Student: This site on an alphaproteobacterial NlpC/P60 domain-containing protein mixes charged, polar and greasy groups. How can an antibody Fv cover it without stranding groups that water used to satisfy?

The target: MTGRCCLSEEDCMSSINTHVLTLAEGWIGTPYRHQASTKGVGCDCLGLVRGIWRELYGQEPEVTPAYAPDWAERSGEDRLIEAAGRHFTLIDSLGEALPGDLLVFRFRAHYAAKHLGLLAADQHFIHAYEQAAVVRSALVPAWQRRVAGVYRFPEK

The starting Fv: VH: QVQLVQSGAEVKKPGSSVKVSCKASGYTFTNDYANWVRQAPGQGLEWMGWITLDSGITYYNPKFKGRVTITADKSTSTAYMELSSLRSEDTAVYYCARGDTDRQSHYWGQGTTVTVSS VL: DIVMTQSPDSLAVSLGERATINCRSSQSLLLDDGINAVEWYQQKPGQPPKLLIYKASDRASGVPDRFSGSGSGTDFTLTISSLQAEDVAVYYCFHDNSSPTTFGGGTKVEIK

Predicted complex (target, then binder):
């Protein structure tokens, strides 16, 4: 089995991760809008990820008409993790995550347990923060403990 | 009531490994996490790492650099900590502590004494 | 790493008197949501630590009212308003602001 050694951070980051991060940064400032997915106009946490996916691949990973109207927050919790498993590569631990990887968060108190964000440099992440906008936040231990999964966008 | 019961004391030789278990009873934590904290004789508390029991996401203190592995069995509500390549300075009491998003370590196990001597 | 510096290292207090333990962090422990990521633990001889205070000032369940936490940013205080015999212990502050999370060095409280 051949091993691979990264000589620099740029060598360790996939081109897809760099692209995801660039796209996610372009969404910063997009107002929070429940169930929306329009850059600069409005999105929620799922809408941010769906928007990035559309920009990367030209279409969403699954047809959504059957489950877009009224289930996105409540019914998407288990289905989002299942859909992530179908379309993304699972990363085993937060310590192995790279900038551009998808973070899936779980909260006990409400359906926003399906919160999503994109890992950024310097222990930060980009997410659609409820009652605000797409922002860059510090990934402090309290957020780290809420991580329920780490996923990598597939290469084209 | 909630109890955390750890495995018994261990005497180990340098270079070997130890695996300590921590089983919760009286309550099942589906959204909690487990910390491992150690205390050398006469010393303070040192955080080693944590695991989320529902998702298995781990984070380790870099001080232990690949020597510590934390795992969990959600079905038995048991967390494990394995420390490899033991040295005499690893002689300590090893505690598990379970908490939630608001409280780092609300419930503590009784501690497991690990003695490393040749 | 964030360094948590406790003072004093030890302190002797008469029964019924006030004990004050200070903890200073090398960086602000105030999170974006206005929460100070600070906890206080009590450890009696031969026992595991016990959570006393979380979020700098919130008393954990079952902790007597004589224990209180205060402070913000980099300076935090644990106060025992009227020391009881059972309060003889080592007290540790702890931060949850960044990884690795760290404990203070401890403050031993004894009866004068």
């Amino acid at each position: 089995m051949t091993g691979r050694c990264c000589l620099s951070e740029e060598d360790c980051m996939s081109s897809i991760n760099t692209h995801v991060l660039t796209l996610a940064e372009g969404w910063i400032g997009t107002p929070y809008r429940h169930q929306a997915s329009t850059k600069g106009v409005g999105c929620d946490c799922l809408g941010l990820v769906r928007g990035i996916w559309r920009e990367l691949y030209g279409q969403e990973p699954e047809v959504t008409p059957a489950y877009a109207p009224d289930w996105a927050e409540r019914s998407g919790e288990d289905r989002l993790i299942e859909a992530a498993g179908r379309h993304f590569t699972l990363i085993d631990s937060l310590g192995e995550a790279l900038p551009g990887d998808l973070l899936v968060f779980r909260f006990r108190a409400h359906y926003a347990a399906k919160h999503l964000g994109l890992l950024a440099a310097d222990q930060h992440f980009i997410h659609a923060y409820e009652q605000a906008a797409v922002v860059r936040s510090a990934l402090v231990p309290a957020w780290q403990r809420r991580v329920a999964g780490v996923y990598r966008f597939p290469e084209k | 009531q909630v109890q955390l019961v750890q495995s018994g004391a261990e005497v180990k030789k340098p270079g070997s490994s130890v695996k300590v278990s921590c089983k919760a009873s009286g309550y099942t934590f589906t959204n909690d996490y487990a910390n491992w904290v150690r205390q050398a004789p006469g010393q303070g508390l040192e955080w080693m790492g944590w695991i989320t029991l529902d998702s298995g996401i781990t984070y380790y203190n870099p001080k232990f650099k690949g020597r510590v592995t934390i795992t969990a069995d959600k079905s038995t509500s048991t967390a494990y900590m394995e420390l490899s390549s033991l040295r005499s300075e690893d002689t300590a009491v090893y505690y598990c502590a379970r908490g939630d998003t608001d409280r780092q370590s609300h419930y503590w196990g009784q501690g497991t004494t690990v003695t490393v001597s040749s | 790493d964030i360094v948590m510096t406790q003072s004093p290292d030890s302190l002797a207090v008469s029964l019924g008197e006030r004990a004050t333990i200070n903890c200073r962090s090398s960086q602000s422990l105030l999170l974006d949501d206005g929460i100070n990521a600070v906890e206080w633990y009590q450890q009696k001889p031969g026992q595991p630590p016990k959570l006393l205070i979380y979020k700098a000032s919130d008393r954990a369940s079952g902790v007597p009212d004589r224990f209180s936490g205060s402070g913000s940013g980099t300076d935090f205080t644990l106060t025992i308003s009227s020391l009881q015999a059972e309060d003889v212990a080592v007290y540790y502050c702890f931060h949850d602001n960044s990884s690795p999370t760290t404990f203070g060095g401890g403050t031993k409280v004894e009866i004068k």

Tutor: The structures and effects we discuss come from prediction, not measurement, and real binding may differ. Numbering runs sequentially along each chain. Antibody residues are marked HC (heavy) or LC (light); unmarked residues are the target's. Our reference is the best design so far.

Student: Is HC W50Q/HC Q104W/LC N97K a downgrade from the start?

Tutor: Yes, a large predicted downgrade. HC W50 in CDR-H2 lies against Q144 and R145, while the other two positions only graze the target. The mutant has no reliable placement. Losing the broad ring may matter, but three mutations share the blame.

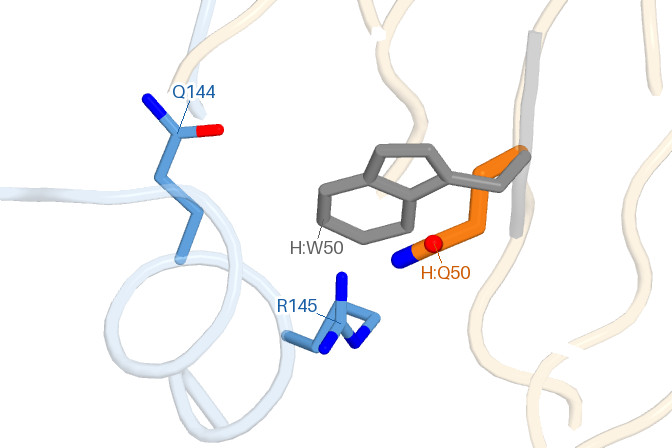
HC W50Q overlaid on the earlier pose near Q144 and R145, with the old side chain gray, the new orange and target residues blue. Dashes in these pictures mark polar contacts in a single prediction; only those that persist from model to model count as bonds in the text.

Student: Would HC T52V/HC T58I/LC D96Q/LC S99V bind any differently?

Tutor: Yes, far more weakly in the prediction. In the reference, CDR-L3 supplies a salt bridge from LC D96 to R145 and a hydrogen bond from LC S99 to Q144. Glutamine lacks the charge and valine the hydroxyl, plausibly contributing, though the mutant's pose is too uncertain to read.

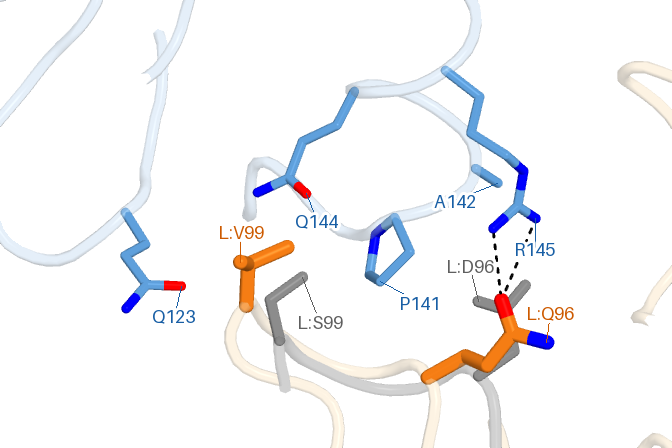
LC D96Q/LC S99V with P141, Q144 and R145.

Student: Is HC W50H/HC I57G/HC T101Y/LC S98L better, worse or tied?

Tutor: Predicted much worse, with no dependable pose. The ring against Q144 and R145 shrinks, while HC T101, resting on R146, becomes bulky. Either could hurt, as could the other two mutations.

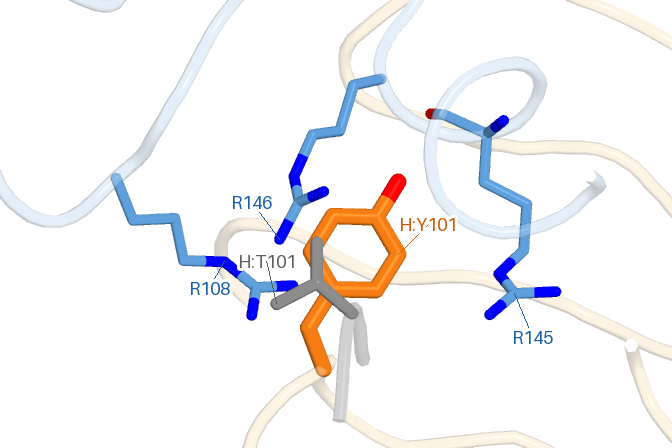
HC T101Y overlaid on the earlier pose near R108, R145 and R146.

Student: Which way does binding move with HC D32Y/HC Y33R/HC T52N/LC N97K?

Tutor: Upward, by prediction, making this the reference. HC Y33 and HC T52 simply lean on R145; their replacements hydrogen-bond to the backbone, HC R33 at R145 and HC N52 at V147. In CDR-H3, HC D100 and HC T101 also gain backbone hydrogen bonds with R145. HC Y32 has no steady contact, and LC K97 only brushes V140 and P141. Satisfying backbone groups probably helps, but no mutation is isolated.

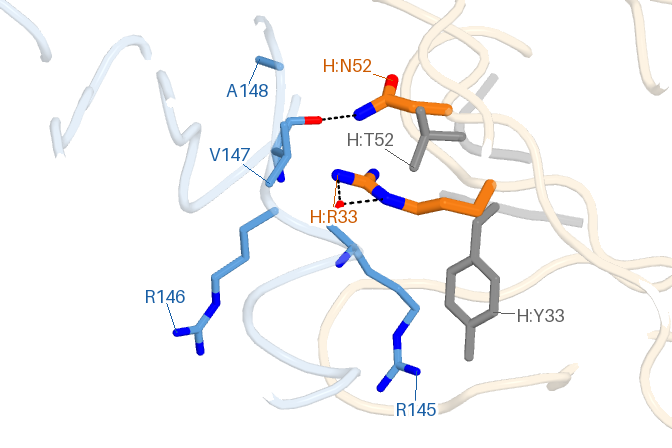
HC T52N/HC Y33R with R145, R146 and V147.

Student: Is HC T58N/HC Y59M/LC D96H predicted to be the better binder?

Tutor: No, far worse. In the reference, HC T58 hydrogen-bonds with S93 and L94, HC Y59 covers L94, G95 and Q144, and LC D96 pairs with R145. Altering all three leaves no credible pose and no single culprit.

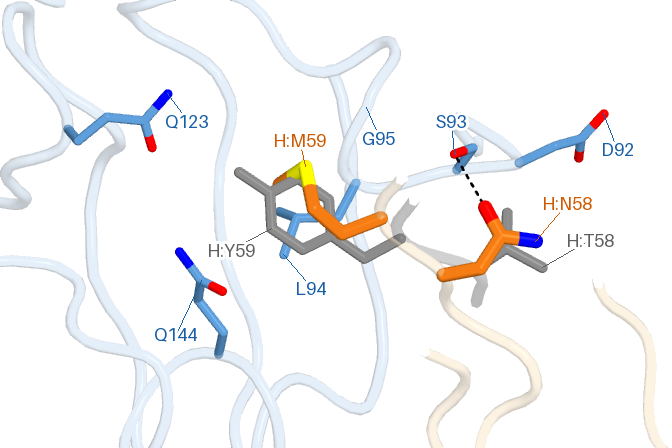
HC Y59M/HC T58N with S93, L94, G95 and Q144.

Student: Does HC W50L/HC S55N/HC T101A outperform the reference?

Tutor: No, it is predicted to underperform badly, without a convincing placement. Leucine and alanine offer less surface to the stretch from Q144 to R146, while asparagine adds bulk beside A148. Their separate effects are unknown.

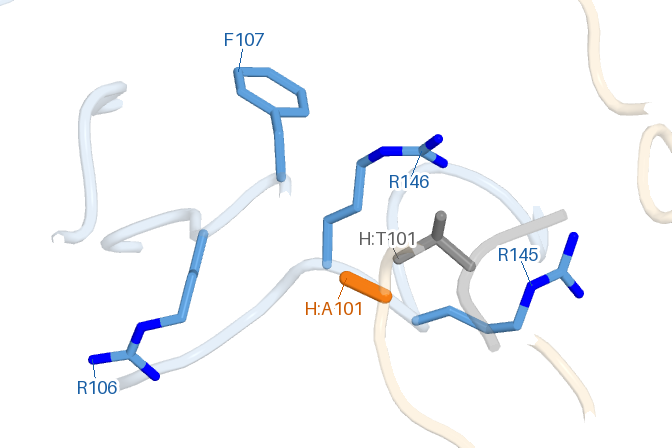
HC T101A with R145 and R146.

Student: Should HC L53P count as a downgrade?

Tutor: No, it is predicted to be a lateral move. Neither side chain steadily touches the target. Nearby, HC S55 gains a hydrogen bond to the A148 backbone and HC I57 reaches S93 and V150, without net benefit. The reference keeps its leucine.

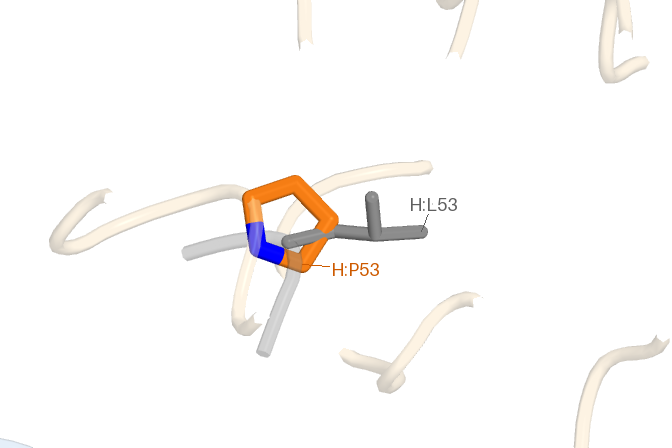
HC L53P, with no target residue close enough to draw.

Student: Would HC Q104F change binding?

Tutor: Yes, predicted binding is stronger, and we keep it. The CDR-H3 glutamine hydrogen-bonds to R145, whereas phenylalanine scarcely meets it. The contacts don't explain this gain.

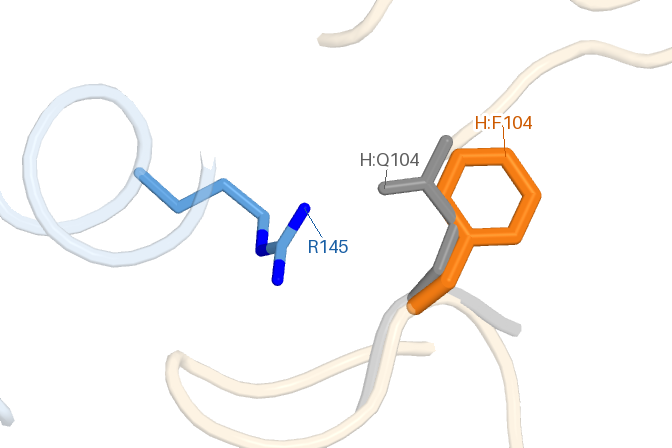
HC Q104F with R145.

Student: Better, worse or tied for HC I57L/LC D32S/LC A60F?

Tutor: Predicted better, so all three carry forward. HC I57 sits against D92 and G149; leucine instead meets S93, L94, V147 and V150. Branching farther from the backbone may suit this largely greasy patch. Neither new LC residue makes a steady contact, though their contribution cannot be excluded.

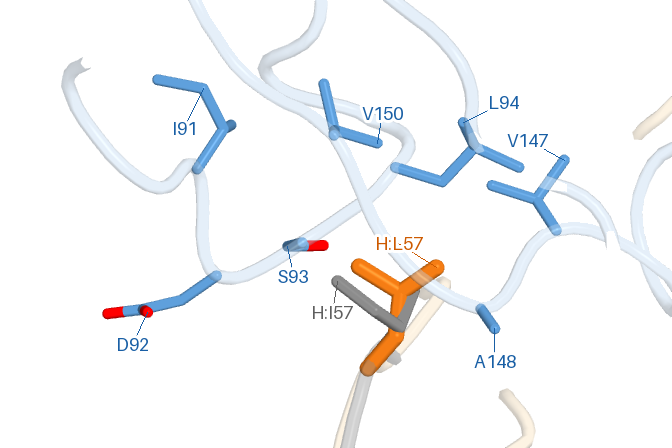
HC I57L with S93, L94, V147 and V150.

Student: What direction does binding take with HC T101L/HC D102S/LC L31I/LC S99E?

Tutor: Steeply downward in the prediction. Serine cannot reproduce the salt bridge from HC D102 to R146. The other mutations alter the partners of R145, R146, V140 and Q144. With no trustworthy pose, I cannot divide the damage.

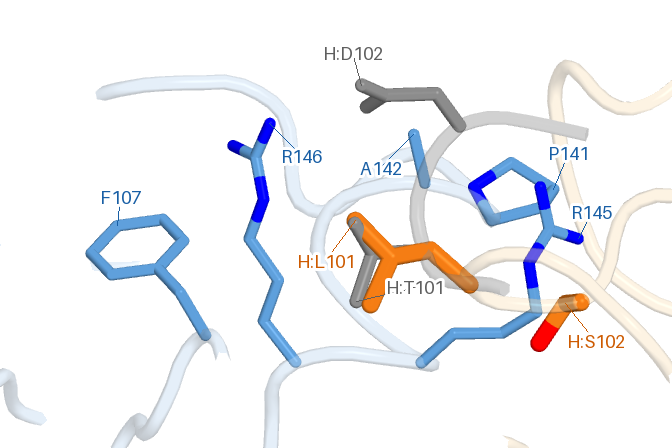
HC T101L/HC D102S overlaid on the earlier pose near R145 and R146.

Student: Is HC Y59I predicted to bind better?

Tutor: No, much worse, and this mutation alone leaves the placement unresolved. Tyrosine spreads across L94, G95 and Q144. A short, branched side chain presumably cannot span them, however hydrophobic it is.

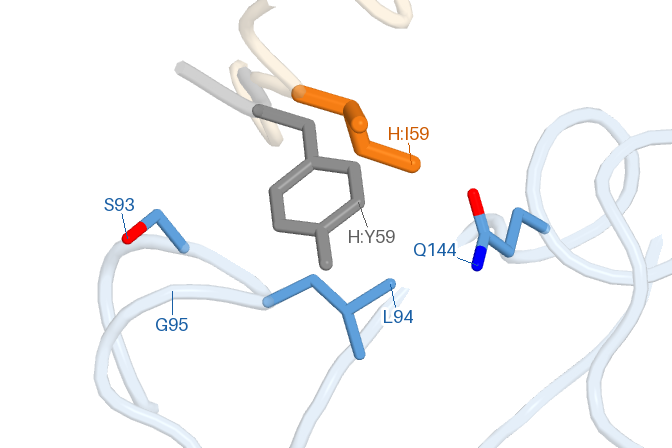
HC Y59I with L94, G95 and Q144.

Student: Does HC W50Y outperform the reference?

Tutor: No, it falls far short in the prediction. Tryptophan contacts L94, Q144 and R145 together. Tyrosine stays against R145 and hydrogen-bonds to the Q144 backbone, but loses L94. The larger ring's coverage seems worth more, consistent with the poor showing of the glutamine, histidine and leucine mutants.

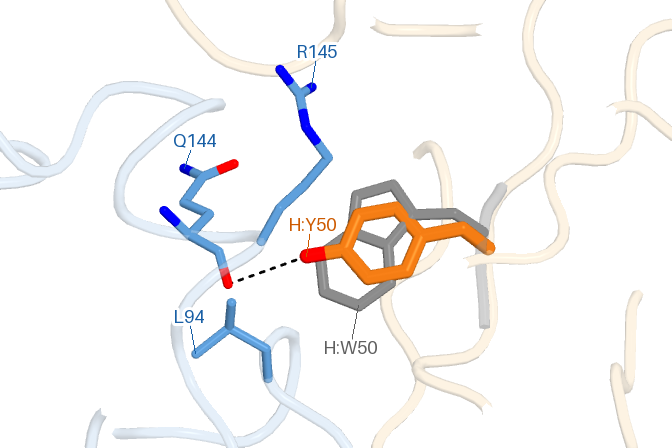
HC W50Y with L94, Q144 and R145.

Student: Is LC D96E a downgrade?

Tutor: Yes, a predicted downgrade. Glutamate preserves the R145 salt bridge and adds contact with P141, but HC N52 loses its bond to V147 and HC L57 leaves L94. The extra methylene may shift the fit, suggesting that length matters alongside charge.

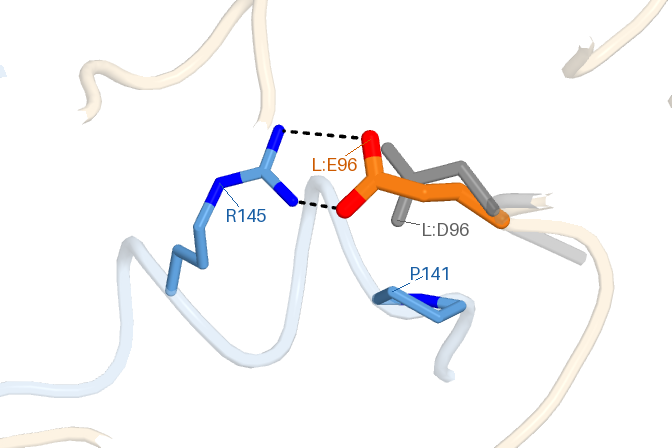
LC D96E with P141 and R145.

Student: Would LC S99N bind any differently?

Tutor: Yes, more weakly, as modelled. Serine hydrogen-bonds to Q144, whereas asparagine only skims it and P141. The bond from HC N52 to V147 also disappears. A small hydroxyl seems to fit better than an amide.

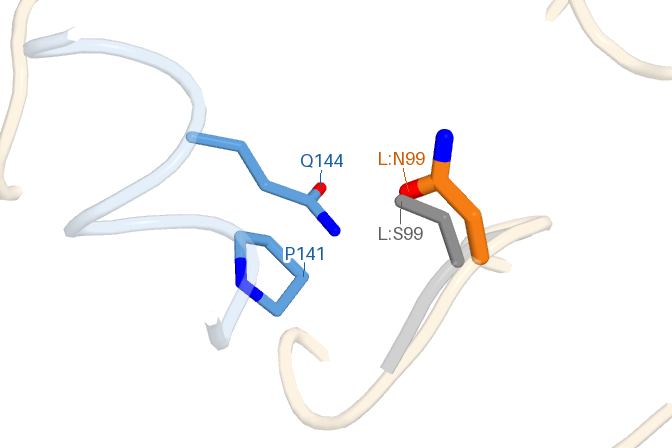
LC S99N with P141 and Q144.

Student: How would you tag HC G56S/HC L57V/HC R103Y/HC F104E?

Tutor: Far worse, by prediction. HC V57 touches A148 instead of the leucine's greasy patch, while HC S56 and HC Y103 remain peripheral. HC E104 gains a salt bridge to R145, but HC R33 loses its backbone bond there and sits near that arginine's like charge. LC L31 also leaves V140. The new bridge apparently cannot repay these losses.

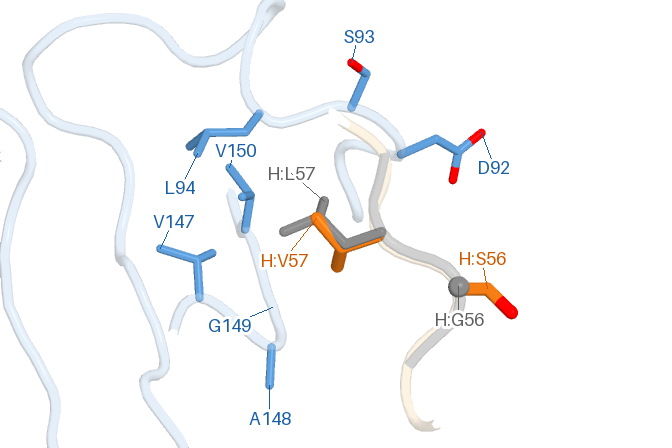
HC L57V/HC G56S with L94, V147, A148 and V150.

Student: Which design is best overall?

Tutor: The one carrying HC D32Y/HC Y33R/HC T52N/HC I57L/HC Q104F/LC D32S/LC A60F/LC N97K. It is predicted to bind far better than the start, with a confidently modelled interface.

Its sequence: VH: QVQLVQSGAEVKKPGSSVKVSCKASGYTFTNYRANWVRQAPGQGLEWMGWINLDSGLTYYNPKFKGRVTITADKSTSTAYMELSSLRSEDTAVYYCARGDTDRFSHYWGQGTTVTVSS VL: DIVMTQSPDSLAVSLGERATINCRSSQSLLLSDGINAVEWYQQKPGQPPKLLIYKASDRFSGVPDRFSGSGSGTDFTLTISSLQAEDVAVYYCFHDKSSPTTFGGGTKVEIK

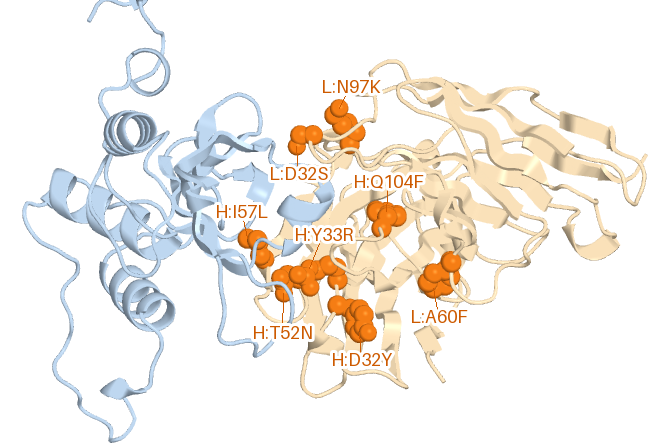
The whole final complex, with the target pale blue, the binder pale orange and side chains that differ from the start as orange spheres.

Student: What does this target want from a binder?

Tutor: The predictions favor broad aromatics, HC W50 and HC Y59, across L94 and Q144, a short acid at LC D96 for R145, and a small hydroxyl at LC S99 for Q144. Single mutations support each, and also favor HC F104 over glutamine, for unclear reasons.

With less direct evidence, they favor HC L57 on the greasy patch, HC D102 against R146, and hydrogen bonds from HC R33, HC N52, HC T58 and HC T101 to the target's backbone. They argue against shrinking the aromatics, lengthening those two LC side chains, or assuming that one added polar contact makes up for a poorer overall fit.